The target, an exonuclease domain-containing protein from Chlorophyta (possibly one domain of it): MYVNQQSVPPATHYSVDVECVATGRDHNARAVAQISLVDQYEQVILNLYVRPQQPVVSYLTPLTGLTRELLEEQGVPLEEAVRILRQYLPRQSILVGQNIGKDVDWLQLKEGQDYQSLVDLTGVYRVWNSKYKTWSVYGQDHLAKVLLGWDTQNASHDAVGDAVKSIRLFNLYNTLKADPDPKAWEKAQETILAAEVQPSFAKRNPEFDGVCMGNRRQCKCGAPFLG

The starting design, a 90-residue minibinder: GELQFFMDKLRLLADYGSDDQEDWFKALDYVDKLVDEGEIDKEDGEELKDKIRELAESNIDPDDPKYQEAARKLRRFMRKLARKYGLKDV

Folding the sequences together gives this model.
């Protein structure tokens, strides 16, 4: 007698993540250098390296894990990388991630053409802040550390790791929201709000390799600073 | 003065946005400080905070139409305050 193992359904949710290198001193001077695609089952579908057309001023290696040698050896032009991405990303996919619209914009993907819709984890995990009478939002590192126990302080980020974090946070959200006890979700929100937010790489390094990291308190690019 | 300083900084925050929520919280705290010091009246302070909150809640992407509309509303109100309190262009 043959026992047929039940296969998982085809993936409907994916996370795409982009890592950038610096192409100038300004905090906006960035180019795509890595693209990852991970499905809802945490399977890494693509890990593509991109060779920017512009000269690279800094690979921001402590942040990105990228090096000149890696991109020279394995990088393809952005247009080719995006073409490959479109071959593997179903048109009806729902893309999940932290500020996922920015990744979509970097890749020039179009809603209704390349994917169905977006789930932005920034909005999903927002917590009401009664002191300021507005929503507190949190970065991926904070959510991953607090909710997944993922220590990010001792390792560089990369597009694959960041896409996996997005999928895990999305799956956790679905688990918490499906719990018939509303305290499951409420407790997660309380934990997020109570935990101290750690400074980002950009806050710790307002300038790195002569490149502005966009630290609004110390940036000379005209970003505002208060107090 | 101190109100002019804040308005200049707030215009830059609105123009560039910020992915650091502490910047928005500090702006809200600063409005309360200005009200407490008598630089603006309480009603104006509350409306200014509401405009800052709307912008902060829209700050997923400064190029997003929702952000642009919230920023336009805030800048319009800031110009109203500049006229009321005798400030230079904001």
């Amino acid at each position: 007698m043959y026992v047929n193992q039940q296969s998982v359904p085809p993936a409907t949710h994916y996370s795409v993540d982009v890592e950038c290198v610096a192409t100038g001193r300004d905090h906006n001077a960035r180019a795509v250098a890595q693209i990852s695609l991970v499905d809802q089952y945490e399977q890494v579908i693509l890990n593509l390296y991109v060779r920017p057309q512009q000269p690279v001023v800094s690979y921001l290696t402590p942040l990105t894990g990228l090096t000149r040698e890696l991109l020279e050896e394995q990088g393809v032009p952005l247009e080719e990388a995006v073409r490959i991405l479109r071959q593997y990303l179903p048109r009806q996919s729902i893309l999940v991630g932290q500020n996922i619209g920015k990744d979509v914009d970097w890749l020039q993907l179009k809603e209704g053409q390349d994917y169905q819709s977006l789930v932005d984890l920034t909005g999903v995990y927002r917590v009401w802040n009664s002191k300021y009478k507005t929503w507190s939002v949190y970065g991926q590192d904070h959510l991953a550390k607090v909710l997944l126990g993922w220590d990010t302080q001792n390792a560089s980020h990369d597009a694959v790791g960041d896409a996996v974090k997005s999928i895990r946070l999305f799956n956790l959200y679905n688990t918490l929201k499906a719990d018939p006890d509303p305290k499951a979700w409420e407790k997660a929100q309380e934990t997020i709000l109570a935990a101290e937010v750690q400074p980002s790489f950009a806050k710790r390094n307002p300038e790195f390799d002569g490149v502005c990291m966009g630290n609004r308190r110390q940036c000379k690019c005209g970003a505002p600073f208060l107090g | 003065g101190e109100l002019q300083f804040f308005m200049d900084k707030l215009r830059l925050l609105a123009d560039y946005g910020s992915d650091d929520q502490e910047d928005w919280f500090k702006a809200l705290d600063y409005v309360d400080k200005l009200v407490d010091e008598g630089e603006i009246d309480k009603e104006d302070g509350e409306e200014l905070k509401d405009k800052i909150r709307e912008l902060a809640e829209s700050n997923i992407d400064p190029d997003d139409p929702k952000y642009q509309e919230a920023a336009r509303k805030l800048r319009r109100f800031m110009r109203k305050l500049a006229r009321k309190y005798g400030l230079k262009d904001v």

The site includes a strand-and-loop stretch of the target from Asn129 to Gly139, the helical residue Lys203, and loop residues between Gly214 and Leu226. All substitutions are in the binder, and every residue numbered above 90 belongs to the target. The structures and binding outcomes are computer predictions, not measurements.

## Step 1

Leu12 grazes target Pro224, and Phe25, in helix 2, rests against Tyr132. What does Leu12→Glu/Phe25→Tyr do to the starting design?

Prediction: Binding is predicted to stay about the same, so the starting design remains the current lead. In a shifted pose, Tyr25 keeps Tyr132 and hydrogen-bonds to Asn129 and Ser136, while Glu12 has no lasting contact. Extra hydrogen bonds need not bring a net gain.

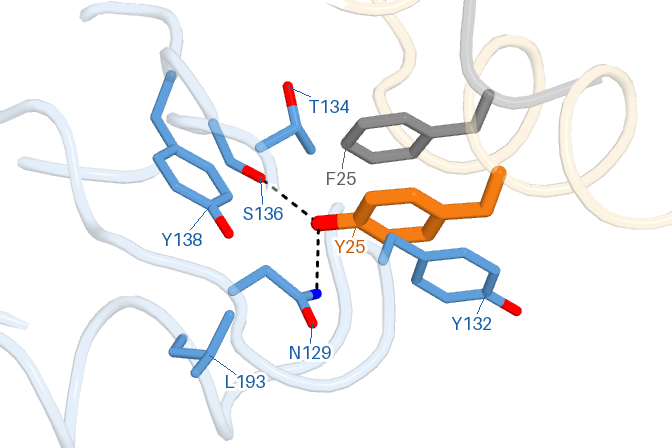
Phe25→Tyr, with the old side chain gray, the new one orange, and target residues including Asn129, Tyr132 and Ser136 blue. Only one of the repeated predictions is pictured each time, with dashes for its possible hydrogen bonds; the text goes by what most predictions agree on, which may be fewer bonds.

## Step 2

Lys9, Leu13 and Gly17 lightly touch the target's C-terminal region, and Phe25 meets Tyr132. How does Lys9→Leu/Leu13→Trp/Gly17→Tyr/Phe25→Lys fare?

Prediction: The variant is predicted to bind far more weakly and cannot be placed reliably. Trading an aromatic contact for a charge may contribute, as may the added bulk elsewhere.

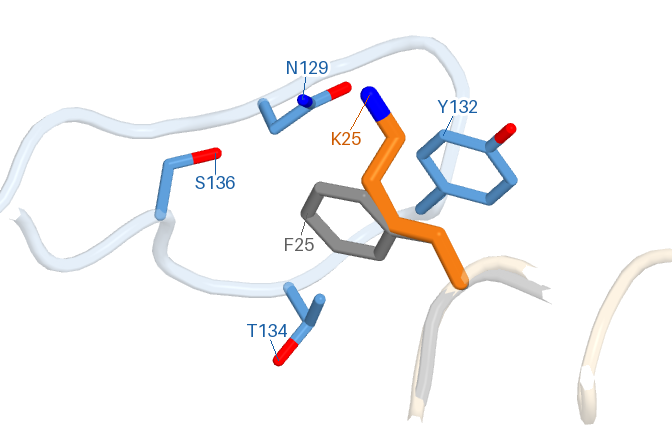
Phe25→Lys laid onto the earlier pose, beside target Asn129, Tyr132, Thr134 and Ser136.

## Step 3

Arg53, in helix 3, hydrogen-bonds to the backbone of target Tyr132 and Lys133 and lies against Lys133. What follows from Arg53→Trp?

Prediction: This substitution alone is predicted to impair binding severely, leaving no trustworthy pose. A rigid indole probably cannot reproduce arginine's reach and multiple hydrogen-bond donors.

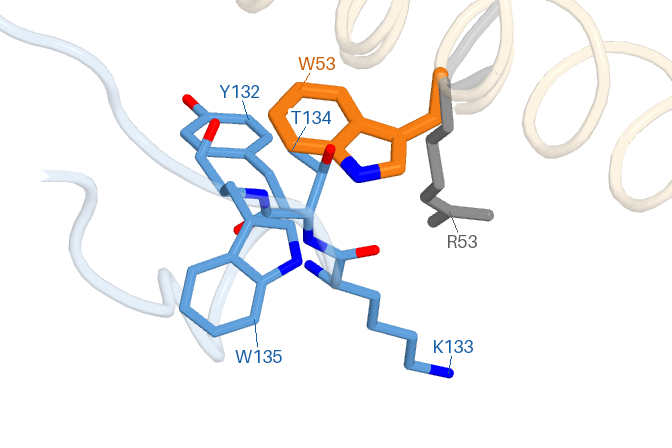
Arg53→Trp laid onto the earlier pose, beside target Tyr132 through Trp135.

## Step 4

Tyr16 rests on target Pro224, Asp20 forms a salt bridge with Lys203, and Asp29 and Glu57 hydrogen-bond to Tyr132 and Thr134, respectively. What happens with Tyr16→Ala/Asp20→Glu/Asp29→Gln/Glu57→Asp?

Prediction: The set is predicted to diminish binding greatly, and no dependable pose emerges. Even conservative changes in length or charge may disrupt polar pairs, though no single cause is isolated.

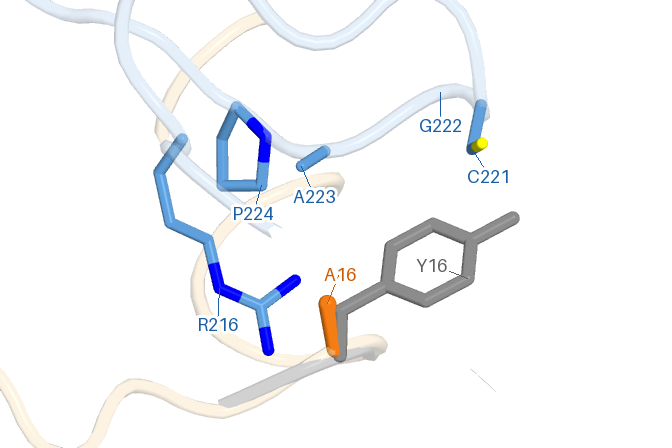
Tyr16→Ala laid onto the earlier pose, near target Arg216 and Pro224.

## Step 5

Tyr16, in helix 1, contacts target Pro224, while the loop residue Ile60 skims Asn99. What is the effect of Tyr16→Asn/Ile60→Leu?

Prediction: The variant is predicted to bind more tightly and becomes the current lead. Asn16 meets Gln218, and Leu60 has no stable contact. The pose shifts, bringing Lys9, Leu13 and Asp23 against target Phe225. Covering that hydrophobic ring may explain the gain.

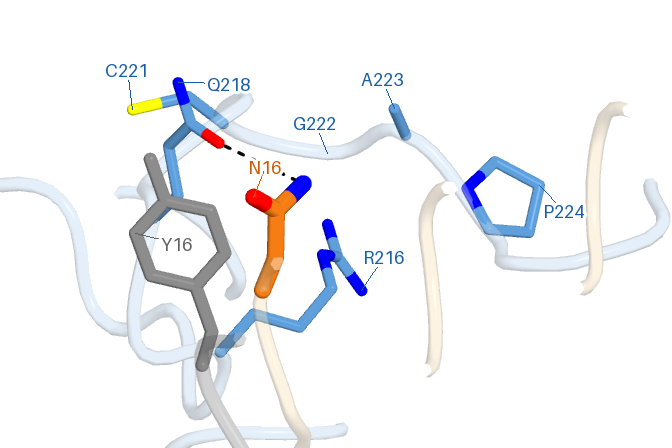
Tyr16→Asn near target Arg216, Gln218 and Pro224.

## Step 6

Leu55, in helix 3, makes no sustained contact with the target. What does Leu55→Met do?

Prediction: It is predicted to improve binding and is carried forward. Met55 also stays off the target. Elsewhere, Phe25 gains contact with Thr134, and Arg53 loses its hydrogen bond to the Lys133 backbone. These contacts do not clearly explain the improvement.

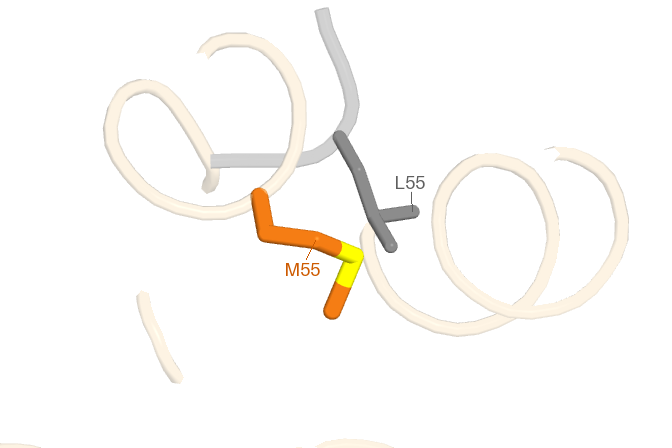
Leu55→Met, with no target residue close enough to draw.

## Step 7

Ser18, in a loop, brushes target Asn215 and Arg216, and Phe25 lies against Tyr132 and Thr134. How does Ser18→Lys/Phe25→Val compare with the current lead?

Prediction: It is predicted to bind much more weakly, with no reliable placement. Valine may be too short to replace the ring, and lysine may be repelled by Arg216.

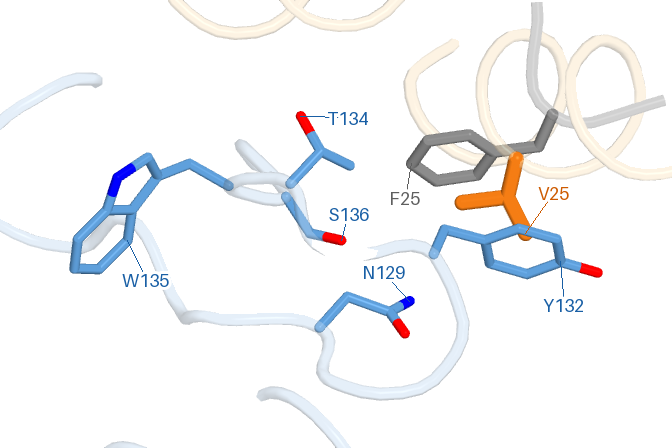
Phe25→Val beside target Tyr132, Thr134 and Ser136.

## Step 8

Asn16 now shares a backbone-to-backbone hydrogen bond with target Arg217, while Phe25 touches Tyr132 and Thr134. What comes of Asn16→Tyr/Phe25→Tyr?

Prediction: The pair is predicted to impair binding sharply. Tyr25 keeps both contacts and hydrogen-bonds to Ser136, but Tyr16 rests on Arg216 without the backbone bond, and Phe6 and Lys9 leave Leu226. Since Tyr25 is tolerated in step 1, position 16 is the likelier cause, though unproven.

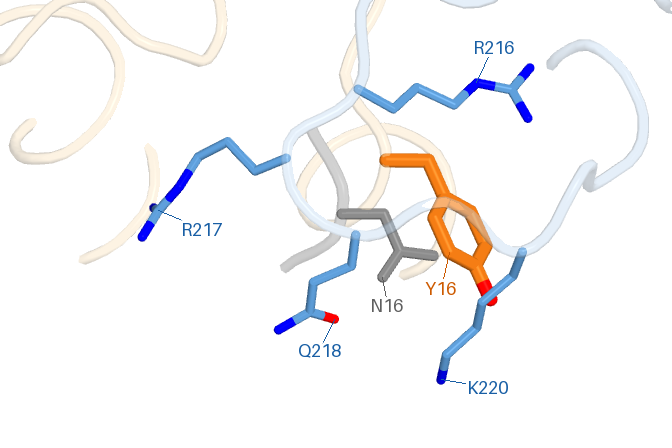
Asn16→Tyr near target Arg216, Arg217 and Gln218.

## Step 9

In helix 2, Glu22 has no regular target partner, and Tyr30 leans on Leu226. What does Glu22→Gly/Tyr30→Leu do?

Prediction: Predicted binding is essentially unchanged, and the current lead stays. Leu30 only grazes Leu226, but Leu13 gains contact with it, perhaps compensating.

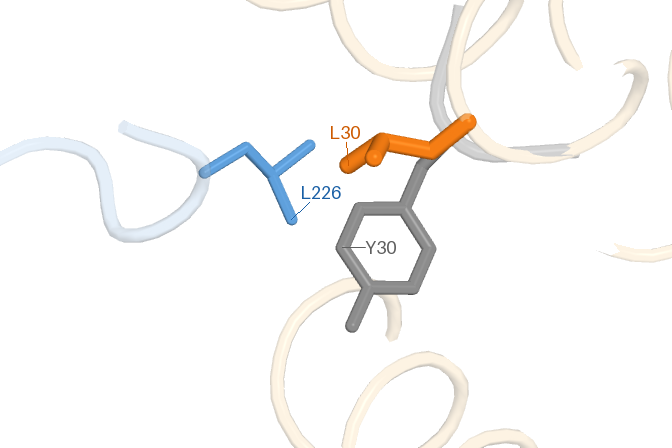
Tyr30→Leu beside target Leu226.

## Step 10

Leu13 and Ala27 touch target Phe225, Asp29 hydrogen-bonds to Tyr132, and Tyr30 meets Leu226. How does Leu13→Arg/Ala27→Gly/Asp29→Asn/Tyr30→Phe fare?

Prediction: Together they are predicted to diminish binding greatly. The pose moves, Asn29 only skims Tyr132, and the other three lose steady contact. Removing nonpolar cover from Phe225 is a plausible part of the cost.

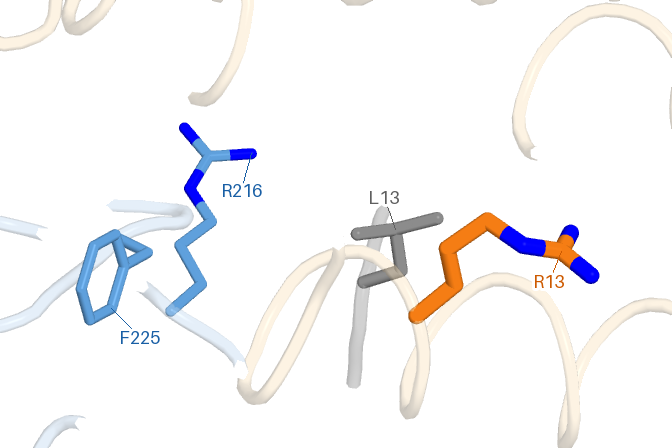
Leu13→Arg near target Arg216 and Phe225.

## Step 11

Leu10, in helix 1, brushes target Phe225, and Glu57, in helix 3, touches and hydrogen-bonds to Thr134. What follows from Leu10→Tyr/Glu57→His?

Prediction: This design is predicted to bind far more weakly. His57 preserves the Thr134 contacts, but the pose shifts, Tyr10 finds no partner, Lys9 leaves Phe225 and Leu226, and Phe6 leaves Leu226. The bulkier tyrosine may unseat helix 1.

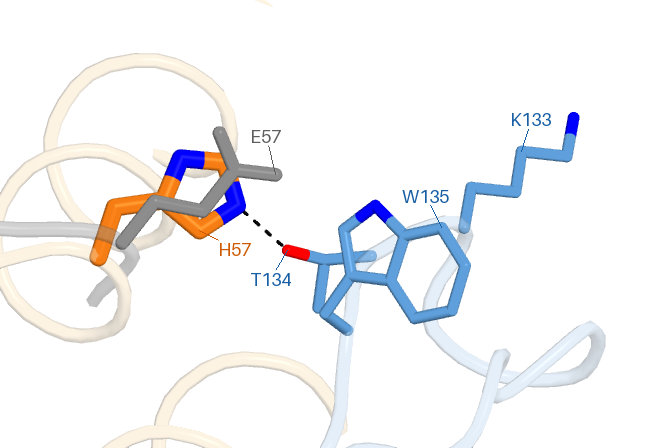
Glu57→His beside target Lys133, Thr134 and Trp135.

## Step 12

Leu3, Trp24 and Asn59 lack stable target contacts, while Lys26 rests on Phe225 near target Lys203. What happens with Leu3→Phe/Trp24→Tyr/Lys26→Leu/Asn59→Tyr?

Prediction: The set is predicted to boost binding, and all four substitutions enter the current lead. Tyr59, in a loop, lies against Val137 and hydrogen-bonds to its backbone. Leu26 grazes Leu226, while Phe3 and Tyr24 stay off the target. Both the Val137 contact and relief of repulsion from Lys203 could help, but their shares cannot be separated.

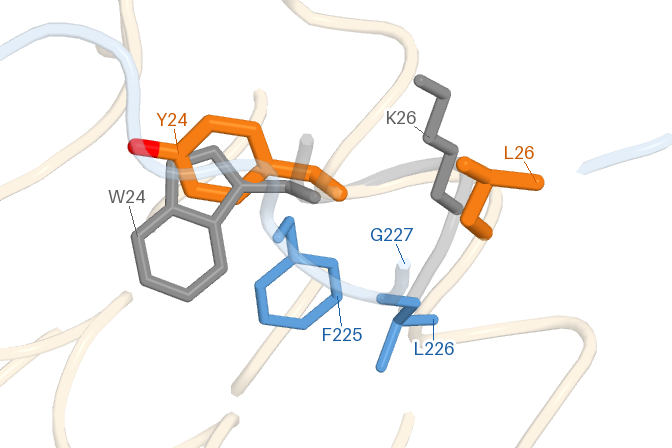
Lys26→Leu/Trp24→Tyr with target Phe225, Leu226 and Gly227.

## Step 13

Phe25 contacts target Tyr132, and Tyr59 both touches and hydrogen-bonds to Val137. What is the effect of Phe25→Tyr/Tyr59→Met?

Prediction: The variant is predicted to bind more weakly. Met59 still touches Val137 but has no hydroxyl to offer its backbone. Tyr25 again bonds to Ser136, apparently without making up the loss.

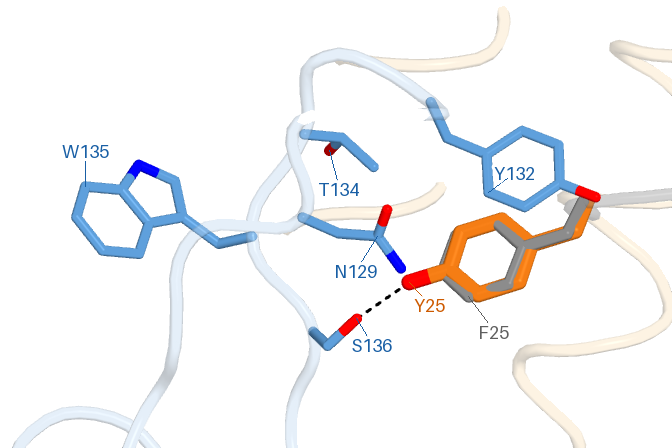
Phe25→Tyr near target Tyr132, Thr134 and Ser136.

## Step 14

Gln21 hydrogen-bonds to the target backbone at Trp135 and Val137, as Arg53 does at Tyr132 and Lys133. Leu28 touches Tyr132, and Asp63 forms a salt bridge with Arg217. What does Gln21→Tyr/Leu28→Trp/Arg53→Ser/Asp63→Tyr do?

Prediction: It is predicted to impair binding severely. Tyr21 loses the backbone bonds, Ser53 bonds to Tyr132 and Thr134 but releases Lys133, and Tyr63 merely rests on Arg217. Trp28 reaches Lys131, yet added aromatic surface seems a poor replacement for matched polar groups.

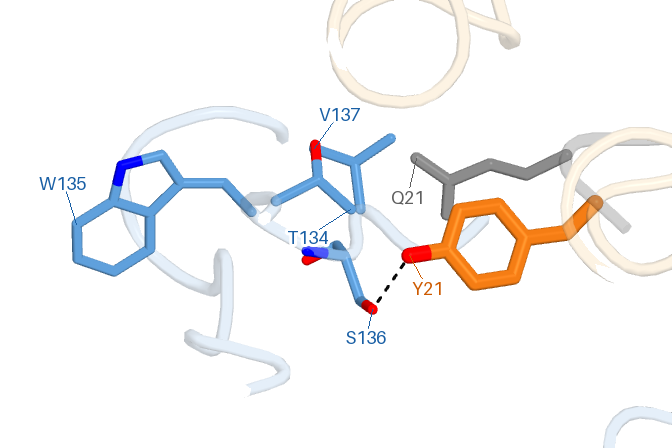
Gln21→Tyr beside target Thr134 through Val137.

## Step 15

Gln21 and Tyr59 both hydrogen-bond to the backbone of target Val137, and Gln21 also to that of Trp135. How does Gln21→Thr/Tyr59→Trp fare?

Prediction: The design is predicted to bind much more weakly. Thr21 grazes Val137 and Trp59 lies against it, but those hydrogen bonds vanish. Threonine is probably too short, and tryptophan places its donor differently from tyrosine.

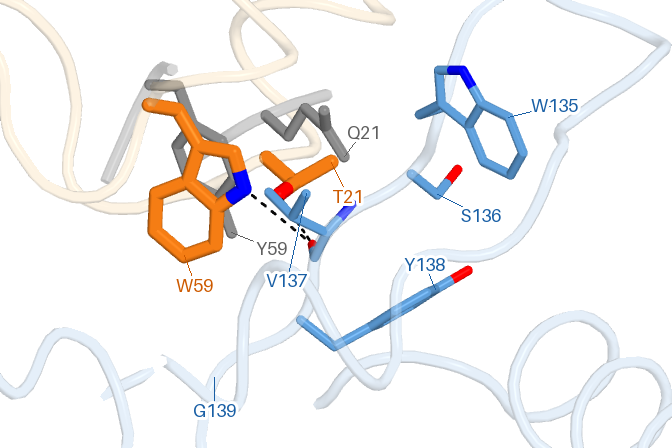
Gln21→Thr/Tyr59→Trp beside target Trp135 through Gly139.

## Step 16

Arg53 bonds to the backbone of target Tyr132 and Lys133 while lying along Lys133 and Thr134. What comes of Arg53→His?

Prediction: This single change is predicted to diminish binding greatly. His53 keeps the Tyr132 bond and Thr134 contact but loses Lys133, and Glu57 leaves Trp135. As with tryptophan, a ring seems unable to span the backbone as arginine does.

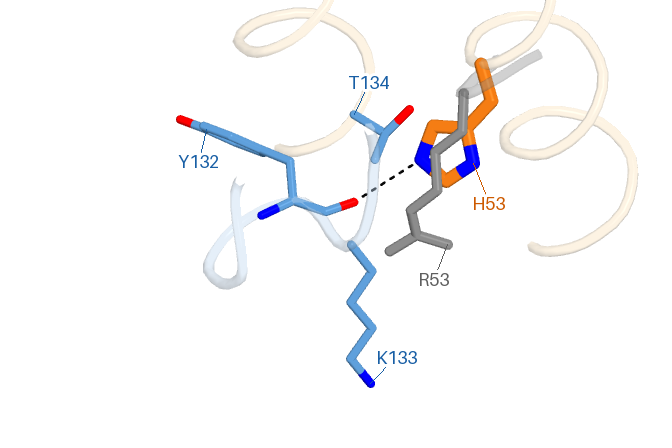
Arg53→His beside target Tyr132, Lys133 and Thr134.

## Step 17

Gln21, Asp29, Arg53 and Glu57 all hydrogen-bond to the target stretch from Tyr132 to Val137. What follows from Gln21→Trp/Asp29→Trp/Arg53→Tyr/Glu57→Asn?

Prediction: The variant is predicted to bind far more weakly, and its position on the target is uncertain. Three large rings and a shorter amide probably dismantle the polar network.

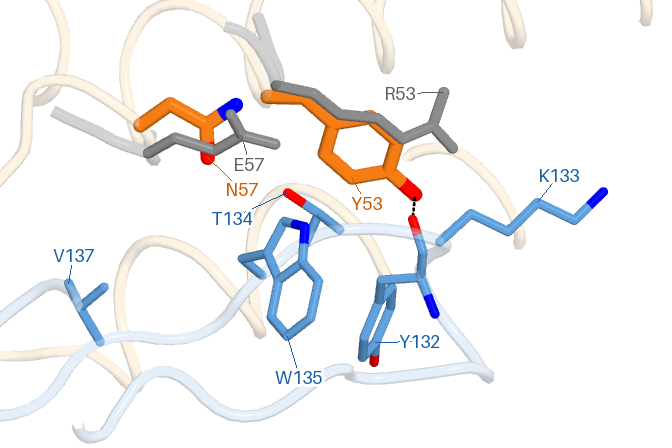
Arg53→Tyr/Glu57→Asn near target Tyr132, Lys133, Thr134 and Trp135.

## Step 18

Asn16 touches target Gln218 and shares a backbone hydrogen bond with Arg217, while Phe25 meets Tyr132. What does Asn16→Leu/Phe25→Ile do?

Prediction: The pair is predicted to impair binding sharply. Ile25 still touches Tyr132, but the Leu16 backbone bonds to Arg216 instead. In the shifted pose, Lys9 and Leu13 lose Phe225, which may account for the drop.

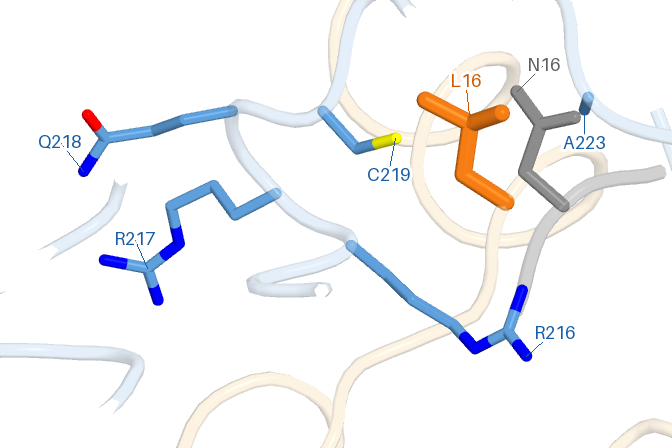
Asn16→Leu near target Arg216, Arg217 and Gln218.

## What the predictions favor

The best design overall comes from step 12: GEFQFFMDKLRLLADNGSDDQEDYFLALDYVDKLVDEGEIDKEDGEELKDKIREMAESYLDPDDPKYQEAARKLRRFMRKLARKYGLKDV

It carries Leu3→Phe/Tyr16→Asn/Trp24→Tyr/Lys26→Leu/Leu55→Met/Asn59→Tyr/Ile60→Leu and is predicted to bind far more tightly than the start, with a confidently modelled interface.

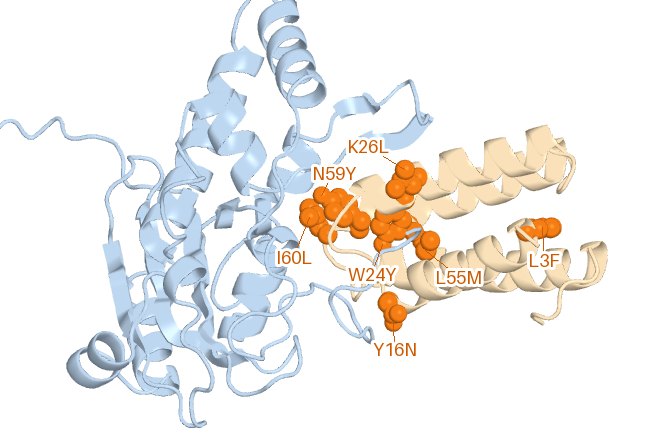
The final complex, with the target pale blue, the binder pale orange, and side chains that differ from the start as orange spheres.

Along target Tyr132 to Val137, the predictions favor side chains long enough to hydrogen-bond to the backbone: Gln21, Tyr59 and Arg53, the last supported by single substitutions. Phe25, Leu28 and Asp29 surround Tyr132, and Glu57 bonds to Thr134.

At the target's C-terminal end, they favor a small polar Asn16 beside Arg217 and Gln218, with nonpolar surface from Lys9, Leu13 and Ala27 covering Phe225. Binder Asp20, Asp61 and Asp63 pair with target Lys203, Lys102 and Arg217, respectively, and an uncharged residue at 26 seems to suit this basic surface. Met55 is favored for reasons the contacts leave unclear.

The predictions argue against rings at 53 and, less directly, against bulky residues at 16, replacing Gln21, removing the aromatic ring at 25, or pulling helix 1 away from target Phe225 and Leu226.